# Reading side-chain changes in a minibinder against PurS

The target is PurS from Actinomycetota, a subunit of phosphoribosylformylglycinamidine synthase, an enzyme of purine biosynthesis.

Target sequence: MRVVVSITRKDGLSDPEGATTAKALRQLGYPVGEVHFGRTITLEVDAADAAAARAAATDMCTRLLANPVIEDFTVFVSEGEAVR

The site takes in a helical stretch from Pro16 to Leu28, a second from Cys61 to Leu65, loop residues including Ser14 and Ala66 to Ile70, and strand residues including Arg9, Arg39 and Ile41. The binder is a 79-residue minibinder that faces this surface with two helices.

Starting binder: SLMMKIVGLVQGIMEGLWSGVILAKAKGLSIDKLNKIYEKVDSAVHEDVEKGADEKYIIKKLEEIAEELDEVIEDIKNQ

Backbone model:
């Protein structure tokens, strides 16, 4: 099953990549406010169903892919099931 | 430009931090030193963005932080 993981900065924490990019864009003349950076990870998960794929991907984020101090993540399974 | 160098340094450090966390967690090691480097980057960016510090000074700070990150990552690899 195809799974998409989105990893972003926790609400209320600063985003150094966003902050410096926003400053640069404004210096180039673009009228931007806040800029936020994240990562999108797309992977194939060999699982019996979408719920199993979601559970595996959530565990991967908790154990490996995300820094729990500064990041949140969301998991999407592409085969028609809603992702939290 | 100095602005673009700052953008590139911050992006490179943040990418290295992400990879370092992956490596440390894969080995079951603490990420405390990596989180401390994040705080240093955040502080340097605050000086640049909010206080308008001299860009050459900010670049020097970011280069020092990048060197510290490289050392932390090397220590993780050797454990």
């Amino acid at each position: 099953m195809r799974v998409v993981v989105s990893i972003t900065r926790k609400d209320g924490l600063s985003d150094p990549e966003g902050a410096t990019t926003a400053k640069a864009l404004r210096q180039l003349g673009y009228p931007v406010g806040e800029v936020h950076f994240g990562r999108t990870i797309t992977l194939e998960v060999d699982a019996a169903d979408a719920a199993a794929a979601r559970a595996a991907a959530t565990d991967m984020c908790t154990r490996l892919l995300a820094n729990p101090v500064i990041e949140d993540f969301t998991v999407f399974v592409s085969e028609g099931e809603a992702v939290r | 430009s100095l602005m673009m160098k700052i953008v590139g340094l911050v992006q490179g450090i943040m990418e290295g931090l992400w990879s370092g966390v992956i490596l440390a967690k894969a080995k079951g090691l603490s990420i405390d030193k990596l989180n401390k480097i994040y705080e240093k980057v955040d502080s340097a960016v605050h000086e640049d963005v909010e206080k308008g510090a001299d860009e050459k000074y900010i670049i020097k700070k970011l280069e020092e932080i990048a060197e510290e990150l490289d050392e932390v990552i090397e220590d993780i690899k050797n454990q």

Nothing here has been tested at the bench, so the structures and all changes in binding are a model's predictions. Each trial mutates the binder and is compared with the reference, meaning the best design up to that point.

## Trial 1: Alanine in place of Gln11

Alanine in place of Gln11, on the binder's first helix, is predicted to be neutral. The glutamine only grazes the target's Glu17, Thr21 and Phe37, and alanine keeps just a faint touch on Glu17. Elsewhere, binder Val49 loses contact with target Thr20. Such light contacts apparently contribute little in this design, and the reference keeps Gln11.

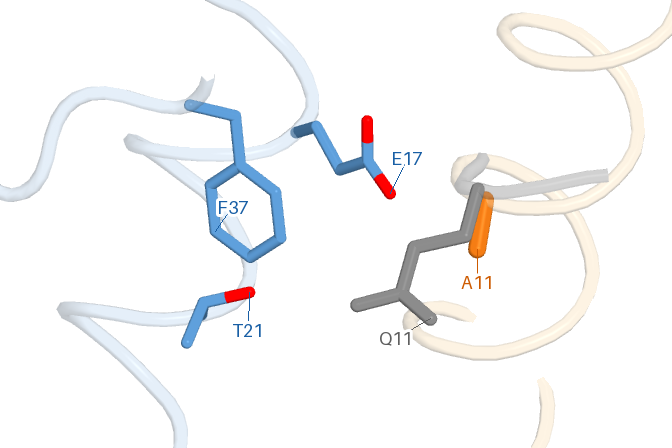
Alanine in place of Gln11 near Glu17, Thr21 and Phe37, with the old side chain in gray, the new one in orange and the target's residues in blue. Each close-up shows one of several predicted models, with close polar atoms joined by dashes; the description keeps to bonds found in a majority of the models.

## Trial 2: Serine in place of Asp42

With serine in place of Asp42, on the second helix, computed binding goes up sharply. The aspartate hydrogen-bonds to the target's Ser14, whereas the serine only brushes Ser14 and Pro16. Binder Tyr38 also gives up a hydrogen bond to Ser14, though it keeps the one to that residue's backbone and now rests against target Arg9. Binder Met14 gains contact with target Pro16.

Losing hydrogen bonds can evidently go with a better design. One reading is that a carboxylate is costly to strip of water beside this loop, and that a small neutral residue lets its neighbours settle. Ser42 is carried forward.

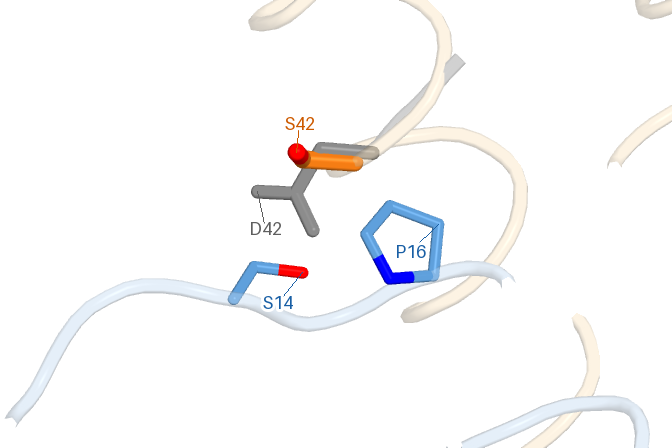
Serine in place of Asp42, beside the target's Ser14 and Pro16.

## Trial 3: Lysine in place of Tyr38

Lysine in place of Tyr38, also on the second helix, is predicted to diminish binding severely. The tyrosine lies against the target's Arg9 and Ile70 and hydrogen-bonds to the backbone of Ser14. With lysine, the model cannot place the binder reliably, so there are no new contacts to read. Plausibly, a flexible chain cannot stand in for the ring, and its positive charge is unwelcome near Arg9. Tyr38 stays.

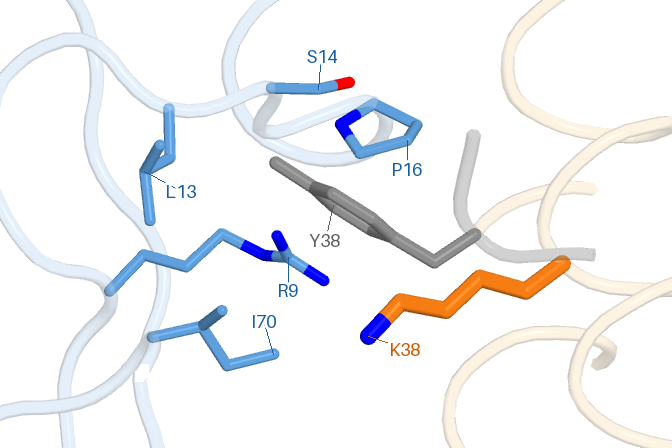
Lysine in place of Tyr38, with the target's Arg9, Leu13, Ser14, Pro16 and Ile70.

## Trial 4: Glutamate in place of Asp48

Glutamate in place of Asp48, late in the second helix, leaves computed binding about where it was. Both acids lie against the target's Lys23, form a salt bridge with it and hydrogen-bond to it through their own backbone. Binder Met3 gains contact with target Thr20, while binder Met14 and Val49 let go of Pro16 and Lys23 respectively. The extra methylene preserves the chemistry at this position, and the reference is unchanged.

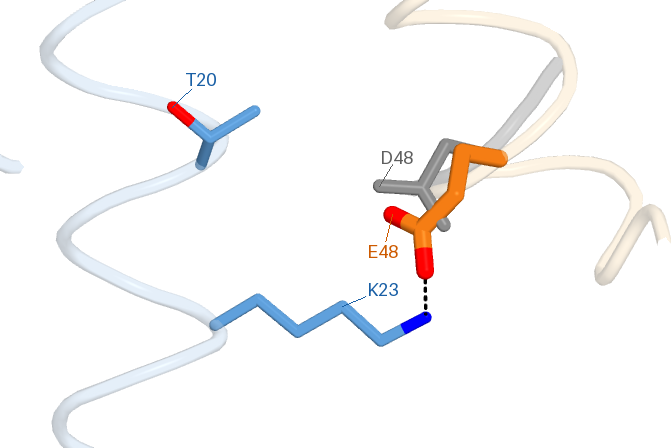
Glutamate in place of Asp48, near the target's Thr20 and Lys23.

## Trial 5: Tyrosine in place of Asp48

Tyrosine in place of Asp48 is predicted to boost binding. The salt bridge and backbone hydrogen bond to the target's Lys23 disappear, and the tyrosine instead lies across both Lys23 and Thr20. Exposed salt bridges often bring little net gain, because water already satisfies both charges. Covering the lysine's hydrocarbon stem and the neighbouring threonine with a ring may be worth more. Tyr48 joins the reference.

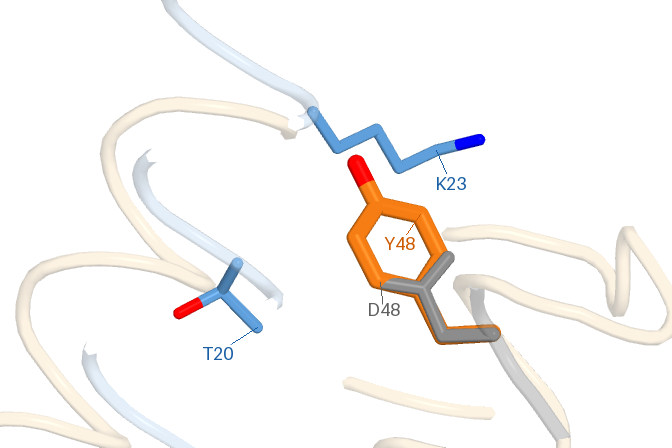
Tyrosine in place of Asp48, shown with the target's Thr20 and Lys23.

## Trial 6: Phenylalanine in place of Ile22

Computed binding goes down with phenylalanine in place of Ile22, on the first helix. Both side chains meet the target's Leu64 and Leu65, and binder Lys25 even gains contact with target Arg63. The contacts therefore do not explain the loss, though the rigid ring may fit these leucines less comfortably than a smaller branched side chain. The mutation is dropped.

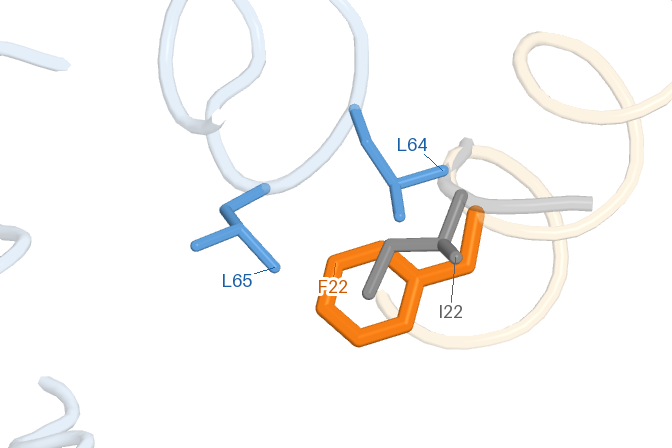
Phenylalanine in place of Ile22, next to the target's Leu64 and Leu65.

## Trial 7: Aspartate in place of Glu15

Aspartate in place of Glu15, midway along the first helix, is predicted to be beneficial. Either acid forms a salt bridge with the target's Arg39. The aspartate also comes close to the like charge of target Glu17, ordinarily a drawback, while binder Gln11 gains contact with target Phe37. The shorter side chain may give up less freedom in holding the bridge, or may leave Gln11 more room. Asp15 is kept.

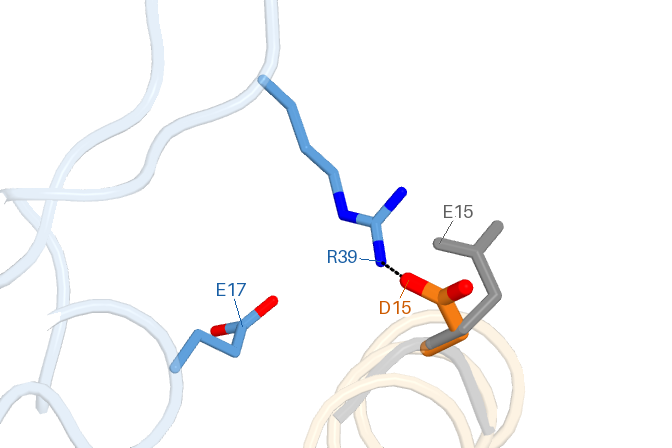
Aspartate in place of Glu15, with the target's Glu17 and Arg39.

## Trial 8: Proline in place of Ala26

Proline in place of Ala26, near the end of the first helix, is predicted to be strongly deleterious. The alanine hardly reaches the target's Leu64, and proline makes fuller contact with it. However, binder Gln11 loses target Phe37, Trp18 loses target Ile41, and Lys25 loses its hydrogen bond to the backbone of target Thr62.

Proline lacks the amide hydrogen that a helix needs, so these scattered losses suggest a distortion that one closer contact cannot repay. Ala26 remains.

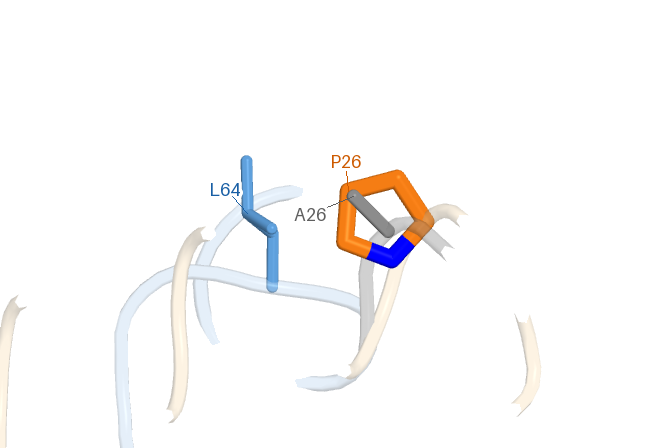
Proline in place of Ala26, beside the target's Leu64.

## Trial 9: Valine in place of Ile22 and arginine in place of Lys25

Valine in place of Ile22 and arginine in place of Lys25, both on the first helix, are together predicted to boost binding. The valine keeps contact with the target's Leu64 but no longer reaches Leu65. The lysine hydrogen-bonds to the backbone of target Thr62 and Ala66 and rests against Leu64. Arginine does all this, adds a hydrogen bond to the backbone of Arg63, and extends its contact to Arg63 and Pro68. Binder Asp15 also ceases to crowd target Glu17.

A target helix ends here, and a guanidinium group is well suited to the free carbonyls at a helix's C-terminus. That makes arginine an attractive explanation, but neither mutation is tried alone, so the credit belongs to the pair. Both are carried forward.

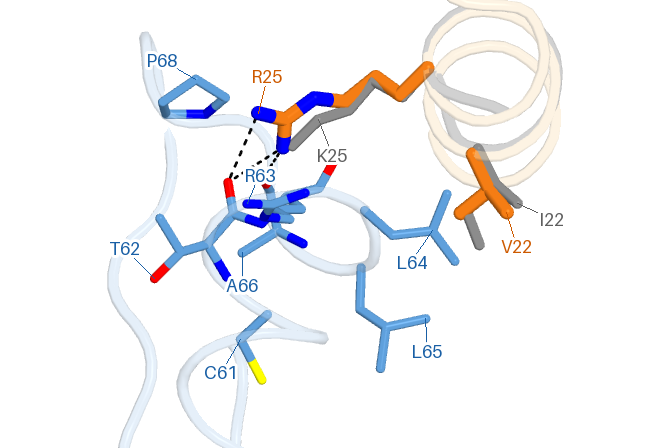
Arginine in place of Lys25 and valine in place of Ile22, with the target's Cys61 to Ala66 and Pro68.

## Trial 10: Aspartate in place of Ser42 and leucine in place of Tyr48

With aspartate in place of Ser42 and leucine in place of Tyr48, both on the second helix, computed binding goes down steeply. In this reference Ser42 hydrogen-bonds to the target's Ser14, and aspartate does the same. Leucine retains the tyrosine's contact with target Lys23 but misses Thr20. Binder Met3 and Ile6 pick up Thr20, and Met3 also reaches Lys23, while binder Gln11, Tyr38 and Val49 lose Glu17, Arg9 and Thr20 respectively.

The loss of Arg9 reverses a change seen in trial 2, which casts suspicion on the aspartate. Still, the leucine's share cannot be separated out. Neither mutation is kept.

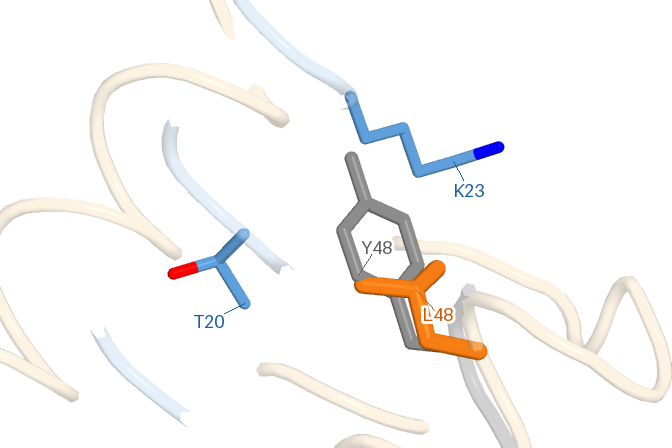
Leucine in place of Tyr48, near the target's Thr20 and Lys23.

## Trial 11: Leucine in place of Asp15

Leucine in place of Asp15 is predicted to diminish binding. The salt bridge to the target's Arg39 gives way to a glancing contact, with nothing gained elsewhere. In trial 5, an acid is traded for a ring that finds more surface to cover. Leucine finds no such compensation here, which suggests that this charge pair is useful. Asp15 stays in the reference.

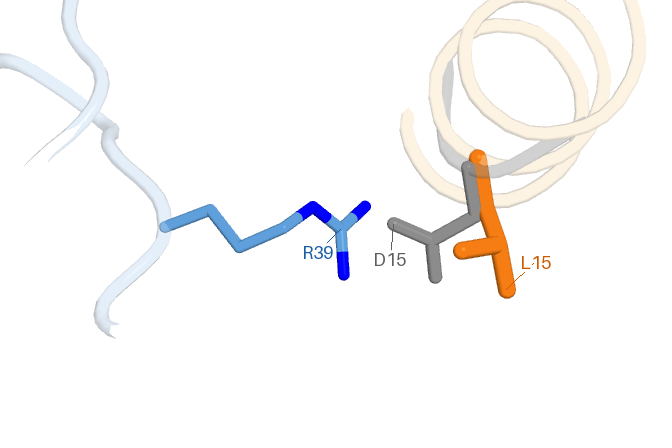
Leucine in place of Asp15, beside the target's Arg39.

## Trial 12: Proline in place of Ile31

Proline in place of Ile31, in the loop between the binder's helices, is predicted to be highly deleterious. The isoleucine makes only marginal contact with the target's Asn67 and Pro68, and proline has no consistent contact at all. So small a change at the interface hardly accounts for the outcome. Proline may instead disturb the connection that positions the helices. The mutation is rejected.

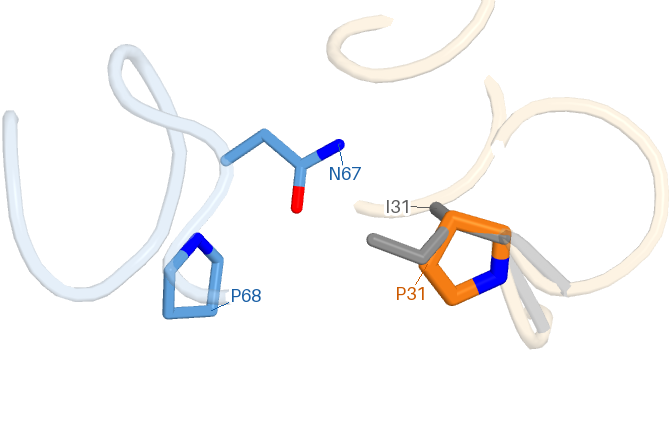
Proline in place of Ile31, with the target's Asn67 and Pro68.

## Trial 13: Glutamate in place of Arg25

Computed binding goes down a long way with glutamate in place of Arg25. The hydrogen bonds to the backbone of target Thr62, Arg63 and Ala66 vanish, as do the contacts with Arg63 and Pro68, leaving only Leu64. Binder Gln11 also loses target Glu17.

Unlike lysine or arginine, a carboxylate cannot donate hydrogen bonds to carbonyls, and it is probably repelled by the partial negative charge at this end of the helix. Arg25 is retained.

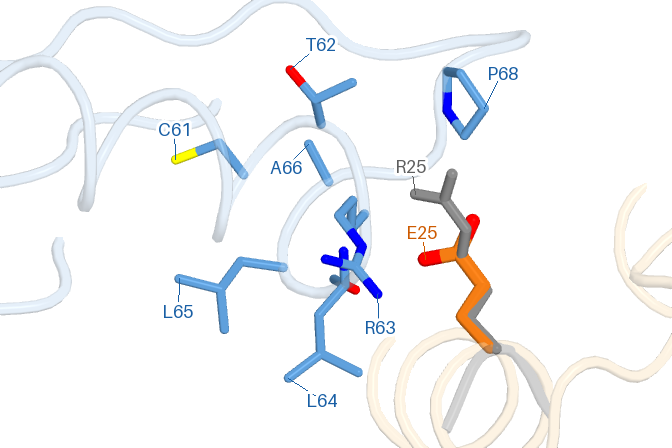
Glutamate in place of Arg25, shown with the target's Cys61 to Ala66 and Pro68.

## Trial 14: Serine in place of Asp15 and phenylalanine in place of Val45

Serine in place of Asp15, combined with phenylalanine in place of Val45 on the second helix, is predicted to diminish binding greatly. In the reference, Asp15 pairs with the target's Arg39 and Val45 nestles against its Pro16 and Thr20. The double mutant yields no trustworthy model of the complex. Serine cannot make the salt bridge, and phenylalanine may be too bulky for the valine's space, but either or both could be responsible. The reference stands.

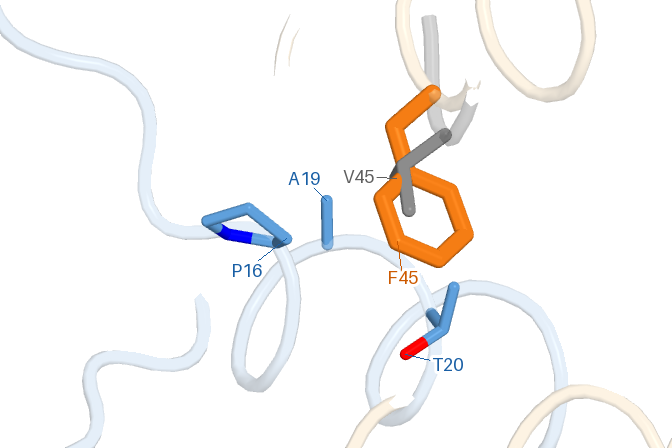
Phenylalanine in place of Val45, with the target's Pro16, Ala19 and Thr20.

## Trial 15: Glycine in place of Ile31

Glycine in place of Ile31 is predicted to be strongly deleterious. The faint contacts with the target's Asn67 and Pro68 are lost, and nothing lasting replaces them. Since rigid proline and flexible glycine both fare badly, the common factor may be the missing isoleucine side chain, which could brace the binder's own fold. The interface contacts alone cannot establish that. Ile31 stays.

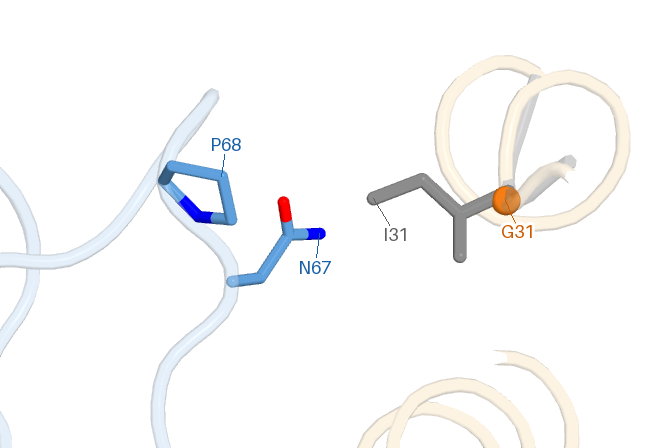
Glycine in place of Ile31, near the target's Asn67 and Pro68.

## Trial 16: Leucine in place of Trp18

With leucine in place of Trp18, on the first helix, computed binding goes down. The tryptophan lies against the target's Arg39 and Ile41 and hydrogen-bonds to the backbone of Leu65. Leucine keeps only Arg39, and binder Asp15 loses its salt bridge to that arginine. The indole offers both a broad face and an NH donor, and it may also hold Arg39 in position for the aspartate. Trp18 is retained.

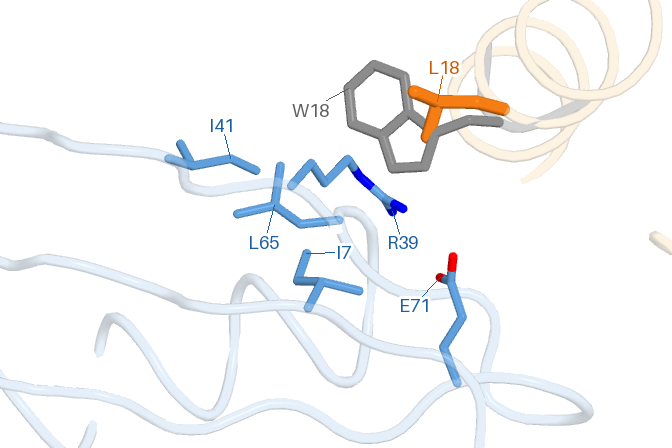
Leucine in place of Trp18, among the target's Ile7, Arg39, Ile41, Leu65 and Glu71.

## What this target wants from a binder

The best design overall comes from trial 9 and differs from the start by Asp15, Val22, Arg25, Ser42 and Tyr48. Its predicted binding is far better than the starting binder's, and its interface is modelled with confidence.

Final binder: SLMMKIVGLVQGIMDGLWSGVVLARAKGLSIDKLNKIYEKVSSAVHEYVEKGADEKYIIKKLEEIAEELDEVIEDIKNQ

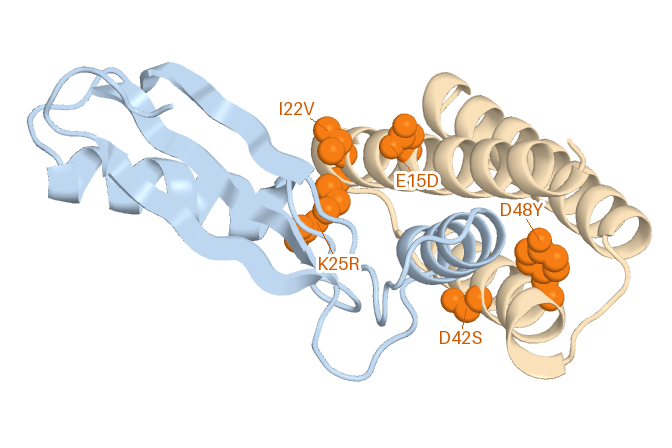
The final complex, with the target in pale blue, the binder in pale orange and the side chains that differ from the start as orange spheres.

On the binder's first helix, the predictions favor an acid at 15 for the target's Arg39, preferably aspartate, and tryptophan at 18 to span Arg39, Ile41 and the Leu65 backbone. They favor a modest branched side chain at 22 against target Leu64, and a positively charged donor at 25 for the backbone around Thr62 to Ala66. Valine and arginine do best there as a pair.

On the second helix, they favor tyrosine at 38 between the target's Arg9, Ser14 and Ile70, small neutral serine at 42, and tyrosine at 48 over target Thr20 and Lys23. Binder Val10, Met14, Val41 and Val45 supply a nonpolar surround for target Pro16, although none is tested alone.

The predictions argue against leucine at 15 or 18, phenylalanine at 22, an acid at 25 or 42, and lysine at 38. They also argue against proline at 26 and proline or glycine at 31, positions that scarcely meet the target but may maintain the binder's shape.